# A minibinder against an XRE family regulator from Actinomadura

The target was an XRE family transcriptional regulator from Actinomadura, or possibly one domain of it. Its binding site combined helices and loops bearing charged, aromatic and aliphatic side chains. The binder was a 71-residue minibinder with three helices.

Target sequence: MLSNDHHPATEARTLSGEQSINHIRVAATGALLASRRRTAVPPTGSGRPKIDPELVGFGTVVKRCREETGLKQGQLADLVNVARSYVSHVECGRTKCRRDFAERVDNALNAEGKILEAWDDLLEQIKLVRYPTHFVAFPKVEASADQLRVYELYLVYGLFQTEAYARVLLVDDDAVATRMKRQVLLSRTPRPMISVVMEESVLHRQVGSKDVMREQLEYLIELSLREGIFLQIAKTGYYRGVRASFTIATQADRSEVGYVVKATGGETTRDPSELSKISEVMHTLNAQSLNTEDSRALIRKVIEERWT

Starting binder: MSKIEQYIEMMAELSDIRSELIEEAFRLDGTEEKMEEIRRRIEEQKQAIIDFVREYGGGNPSIINKVRNFN

Computed backbone of the complex, before any changes:
């Protein structure tokens, strides 16, 4: 995260003492004797903040508008009641200002909303890319979904795991209990429509004993027969765009939330570009995978040949 | 509003309060009293976000740590 002008330089106009002055100089209030003129010091950290690439675009707009008016940084700073260094930090991308600061600068530079527009664009970009969308545990998003479209390349999809299978994978009893609580979704009325594609190697990768695998695969067959659950197996092969396991959850208001598994764990996303990419991948997987009946037949064959 | 959208808005608000603190440190009429008030608001917002993450999703530790360490 990171961090609130239009008169000619010859403006003889006297800004009144109403311009905020340092508290030690506020003549109207002897009660402010405890106030002192502040030194311009950034809060905490390593002194001068690093340049944040995300802020440079906005800072450049401010600098351009200021230079077009002929004002120096110190003159702008005086007009908006801050130290010159604050203006410098905003212009170079070291500090993210507040919207009301951007508004005061826009007014002072008579920028006709250009700086406010740039600030609103910056905020929107930050909301899309900076705040990690895995802040909310995906199971809650999953539980509220009307539709779930899932691809798993390594392990059985979590909602479809037996307790025995999950217990092999998870560190402690609390984690297992949490995983099993998610599965109450499968008993909900109405249940979301659930489409799962699993890569064939999932069926062969031994988790726990042969009995655990047999029970797990038998459960997959049972789940696949329930109304609104579609299970397909993607045979081993190359599928353009497949990079990781993912889930696309469609909410009641039709908004979509994606969950993409990374080496460090899963991450949620609402980025339209990322959602479009994984949706295209899912569509391809649905078209190229075994249909549901042939997928069940393959699962039965694997049980008989490998987990019996 | 989805829980993800709510979280994003809460984080944007936290970022705005931090920007308020930084600006106050550079305002010509800024005070230590106001900076302390803003610091309290930052901590209150952090706690509100942590409570939200715990209530909605069981408390993803990575996210809670990022919020606690927000600067």

All structures and binding outcomes here were predicted by computer rather than measured. Each mutant was made from, and compared with, the best design so far, called the reference. Residues numbered above 71 belong to the target, and lower numbers belong to the binder unless stated otherwise.

## Helix 1 and the loop that follows

Within the binder, the Glu20Lys mutation greatly decreased predicted affinity for the target. Glu20 had rested against the target's Arg98 in a salt bridge, whereas the mutant could not be placed reliably. Reversing the charge probably turned attraction into repulsion.

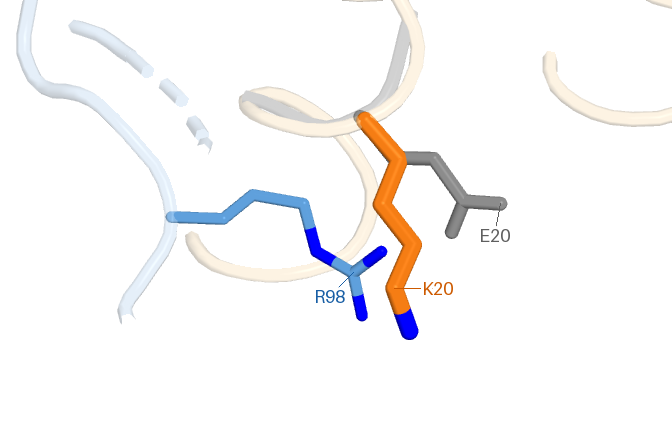
Glu20Lys near the target's Arg98, with the old side chain gray, the new one orange and target residues blue. Only one of the repeated predictions is pictured each time, with dashes for its possible hydrogen bonds; some don't hold up in repeat predictions, and the text doesn't count them.

Relative to the reference, Glu9Leu+Leu28Gly was predicted to bind far worse. Glu9 had paired with Lys127, while Leu28, in the loop, had touched Asn81 and Val82 and made a backbone hydrogen bond with Asn81. No dependable binding arrangement emerged. Either the lost charge or the lost packing could have been responsible.

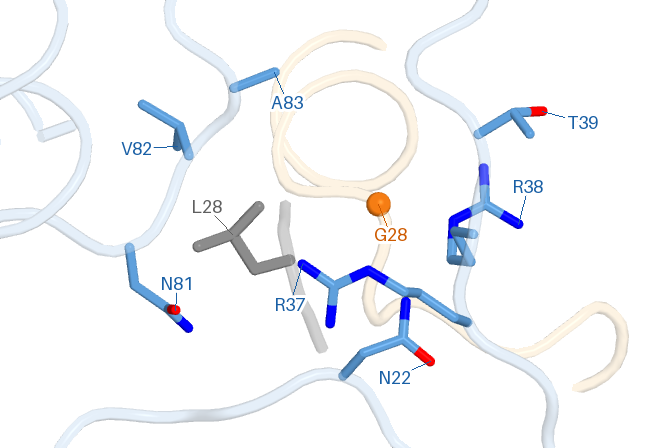
Leu28Gly with the target's Asn81, Val82 and Ala83.

The Leu28Pro mutant's computed affinity was roughly maintained. Proline, which lacks an amide hydrogen, gave up the bond to Asn81, but it still lay against Asn81 and Val82, and its backbone reached the target's Arg37. The retained packing may have been enough. The starting design remained the reference.

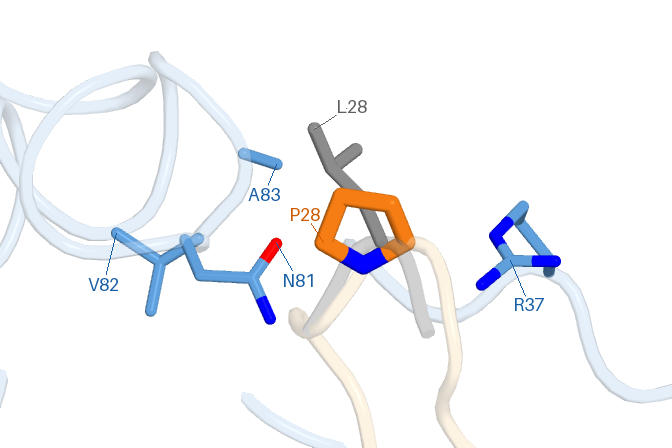
Leu28Pro with the target's Arg37, Asn81, Val82 and Ala83.

## The N-terminal half of helix 1

The binder bearing Ile4Lys was expected to stick to the target less well than the reference. Ile4 had nestled against Val136, Val141 and Arg270, but lysine only grazed His134 and Phe135. The binder shifted, and Ile63 in helix 3 lost its contacts. A positive charge was probably unwelcome so near Arg270.

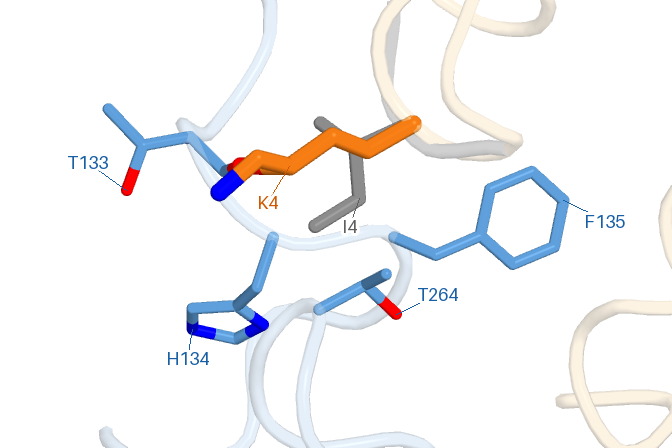
Ile4Lys with the target's Thr133, His134 and Phe135.

Against the target, Ile4Asp+Ala12Val performed better than the reference in the prediction. Asp4 formed a salt bridge with Arg270 and hydrogen bonds to the backbone of Phe135 and Val136, a role that suits a short carboxylate and is closed to isoleucine. Val12 packed against Leu123 and Lys127, which alanine had hardly reached. As the binder moved, Asp16 traded Arg98 for Lys96, and Tyr56 in helix 2 gained contacts with Phe135 and Ala137. Either mutation may have helped, and both were carried forward in the new reference.

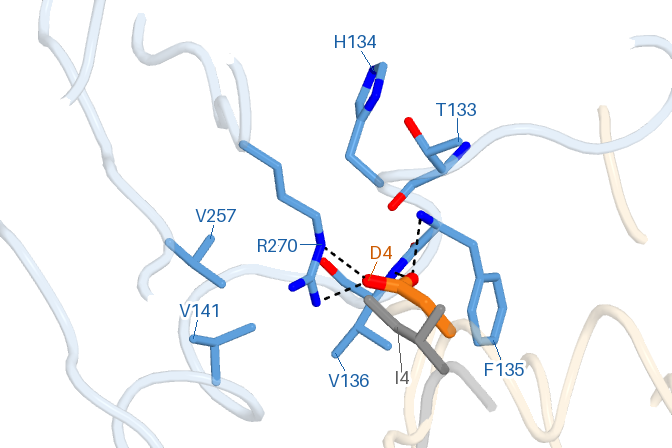
Ile4Asp with the target's Phe135, Val136 and Arg270.

## Helix 1, helix 2 and the adjoining loops

The Glu23Lys+Phe26His pair sharply lowered predicted affinity. Glu23 had bridged to Arg104 and lain against Tyr86 and Phe101, while Phe26 had packed on Tyr86 and made a backbone hydrogen bond with Ala83. The mutant's position on the target was uncertain. Lysine would face a like charge in Arg104, and histidine offers a smaller, more polar ring, but their effects could not be separated.

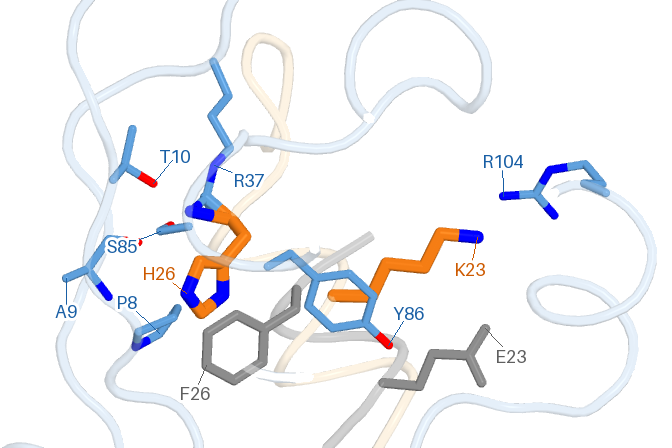
Glu23Lys+Phe26His with the target's Ser85, Tyr86 and Arg104.

Compared with the reference, Asp16Leu+Glu32Pro probably bound worse, according to the model. Leu16 exchanged the salt bridge with Lys96 for contact with Trp119, and Tyr56 lost its hold on Phe135 and Ala137. Neither residue at position 32 touched the target consistently. The missing charge was a plausible cause, although proline might also have disturbed helix 2.

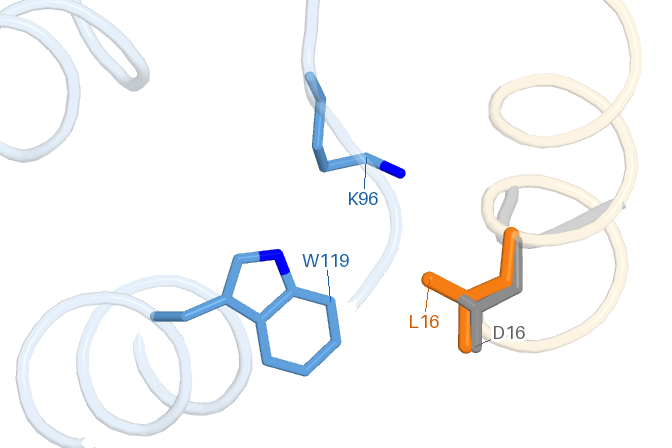
Asp16Leu with the target's Lys96 and Trp119.

The Gly30Phe+Gly57Trp mutant's modelled affinity fell steeply. Gly30 had made no lasting contact, and Gly57 had only skimmed Phe135 through Ala137. The binder now docked differently, with Phe30 on the target's Arg37 and Trp57 without a stable partner. Glycine permits tight turns and close approach, so large rings may have distorted these loops or crowded the interface.

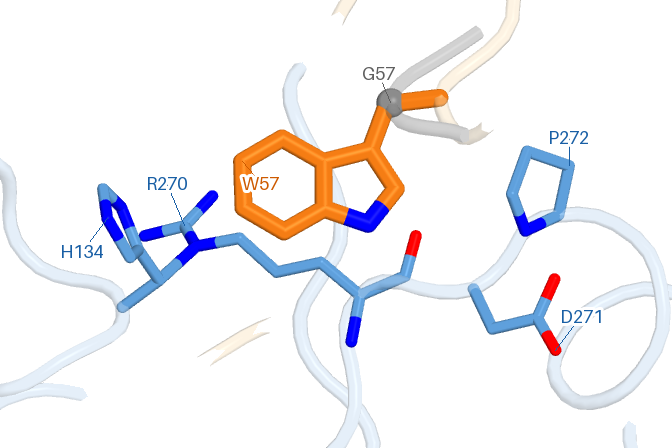
Gly57Trp with the target's His134, Arg270, Asp271 and Pro272.

With Tyr7Trp+Phe26Ile, the binder was predicted to hold the target much less well than the reference. Trp7 kept tyrosine's contacts with Pro132 and Phe135 and added a hydrogen bond to the Pro132 backbone. Ile26 kept the contacts with Ala83 and Tyr86 and also touched Val82. Elsewhere, Ser19 lost a hydrogen bond to Lys96 and Leu28 left Val82, but the contacts did not readily explain so large a drop.

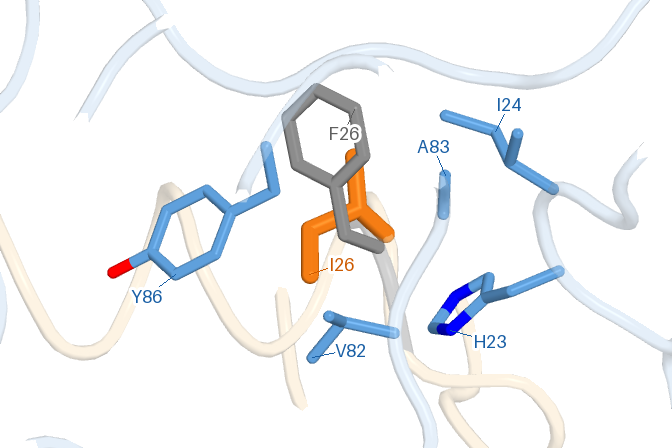
Phe26Ile with the target's Val82, Ala83 and Tyr86.

The Asp29Arg+Glu32Gln mutant performed worse than the reference in the calculation. Asp29 had hydrogen-bonded to Asn81, whereas arginine found no regular partner. Gln32, unlike the glutamate, touched the target's Thr39. The lost bond, or the more positive charge facing a site rich in basic residues, may have outweighed that gain.

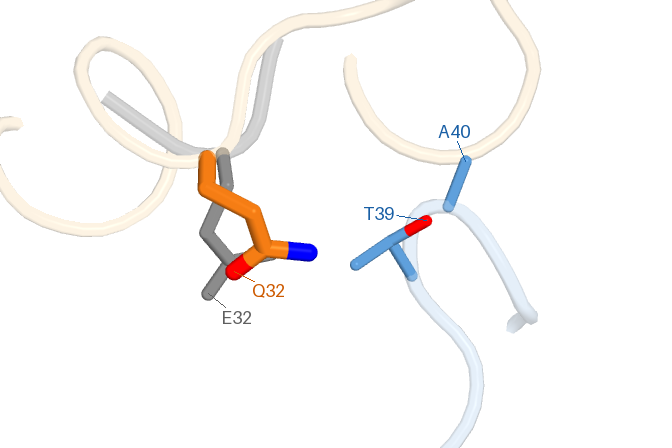
Glu32Gln with the target's Thr39 and Ala40.

Within the binder, Tyr56Val+Gly57Phe markedly reduced expected affinity. Tyr56 had lain against Phe135 and Lys140, with a backbone hydrogen bond to Ala137, and valine kept none of this. Phe57 met the target's Pro8 and Phe135, but in a different binding arrangement. This was the second bulky replacement of Gly57 to accompany such a rearrangement, though neither was tested alone.

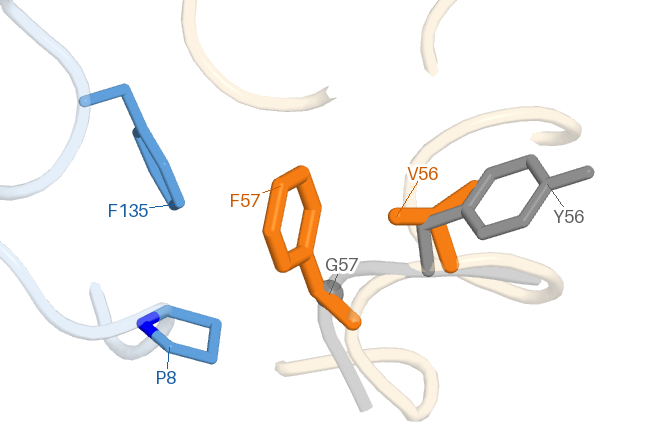
Tyr56Val+Gly57Phe with the target's Pro8 and Phe135.

## The length of helix 1 and its C-terminal loop

Relative to the reference, Asp16Trp was predicted to bind much more weakly. Tryptophan spread over Lys96, Trp119 and Leu123, but the salt bridge was gone, and Ile22 slipped off Tyr86. Together with the earlier leucine mutant, this suggested that hydrophobic contact could not replace the negative charge here.

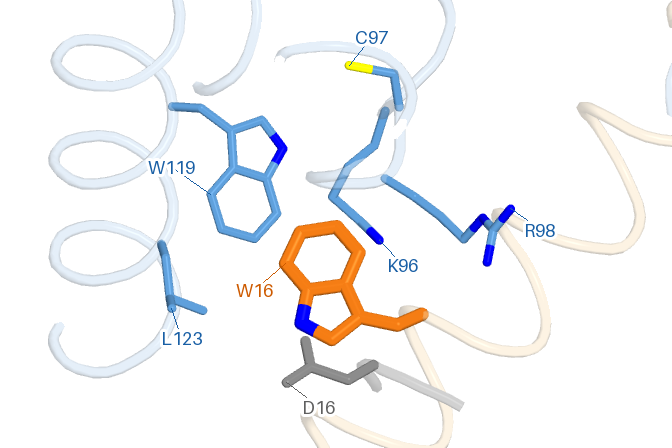
Asp16Trp with the target's Lys96, Arg98, Trp119 and Leu123.

The Asp4Lys mutant's computed affinity decreased greatly. Aspartate had engaged both Arg270 and the backbone of Phe135 and Val136, and with lysine no trustworthy complex was obtained. Lysine cannot accept those hydrogen bonds and would be expected to repel Arg270, consistent with Ile4Lys.

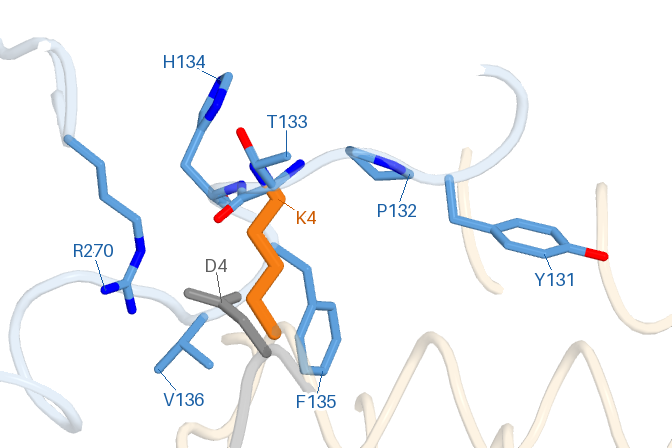
Asp4Lys with the target's Phe135, Val136 and Arg270.

The binder bearing Ser15Asp was expected to stick to the target better than the reference. Serine had hydrogen-bonded to Lys96, whereas aspartate formed salt bridges with both Lys96 and Arg130. Asp16 returned from Lys96 to Arg98, and Val12 gained contact with Tyr131. The added carboxylate apparently let neighbouring acids share out the basic patch. This mutant became the reference.

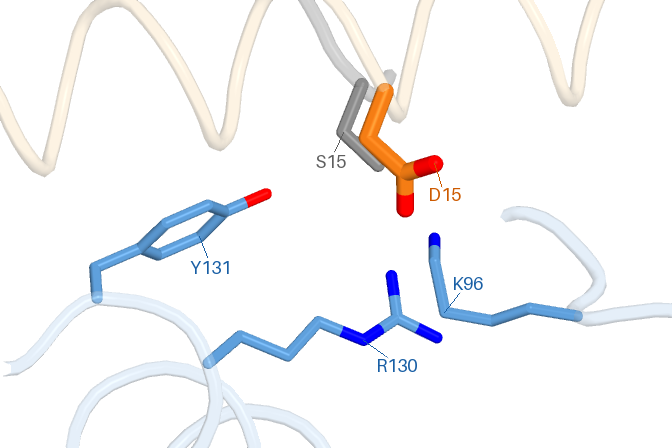
Ser15Asp with the target's Lys96, Arg130 and Tyr131.

Against the target, Arg27Tyr was predicted to perform far worse than the reference. Arg27 had sat near the like-charged Arg104, while tyrosine packed on Tyr86 and hydrogen-bonded to His89. However, the binder shifted, Glu23 lost Arg104 and Phe101, and Ser19 lost its bond to the Lys96 backbone. The local gain seemed to come at the expense of more valuable contacts.

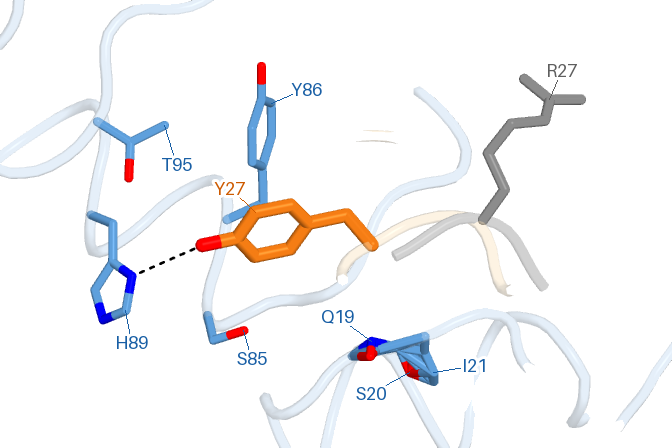
Arg27Tyr with the target's Ser85, Tyr86 and His89.

The Leu28Pro mutation, now made in the current reference, left predicted affinity essentially unaltered. Proline again gave up the backbone bond while staying against Asn81 and Val82, suggesting that this bond was dispensable. Leu28 was kept.

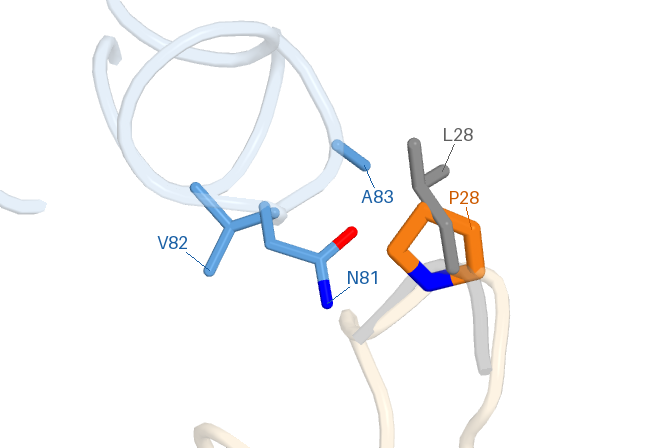
Leu28Pro with the target's Asn81, Val82 and Ala83.

Compared with the reference, Lys3Leu was predicted to bind about the same. Lysine had only brushed Phe135 and Val136, and leucine only brushed Phe135. Although Tyr56 lost its packing on Phe135, position 3 seemed too peripheral to matter much, and Lys3 was kept.

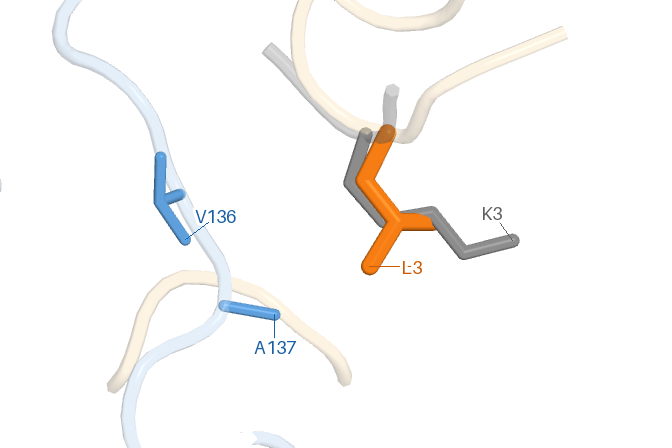
Lys3Leu with the target's Val136 and Ala137.

## The whole interface

The best design carried Ile4Asp+Ala12Val+Ser15Asp. It was predicted to bind far better than the starting design, with a confidently modelled interface.

Final binder: MSKDEQYIEMMVELDDIRSELIEEAFRLDGTEEKMEEIRRRIEEQKQAIIDFVREYGGGNPSIINKVRNFN

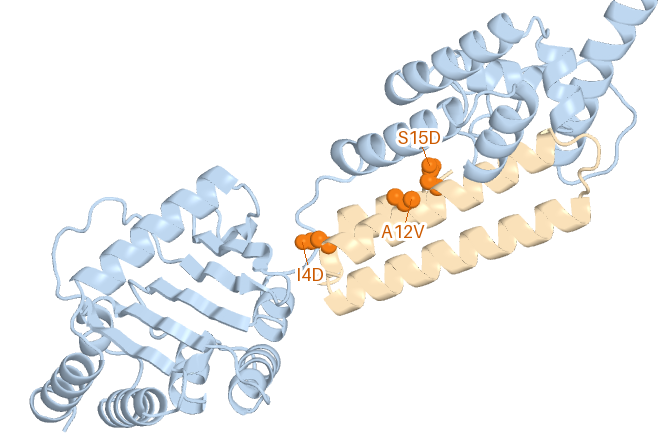
The final complex, with the target pale blue, the binder pale orange and side chains that differ from the start as orange spheres.

The predictions favored an acidic face on helix 1, matched to the target's basic residues: Asp4 to Arg270, Asp15 to Lys96 and Arg130, and Asp16 and Glu20 to Arg98. Glu9 with Lys127 and Glu23 with Arg104 fitted this pattern, though they were changed only alongside other mutations.

Around these charges, the favored design placed Val12 against Leu123, Lys127 and Tyr131, the rings of Tyr7 and Tyr56 against Phe135, and Phe26 against Tyr86. In the loop, Asp29 bonded to Asn81, and position 28 accepted leucine or proline. Position 3 also tolerated change.

The predictions argued against lysine at positions 4 and 20, hydrophobic residues at 16 and tyrosine at 27. Less certainly, since the evidence came from double mutants, they discouraged replacing Phe26 or Tyr56 and putting bulk in place of the loop glycines.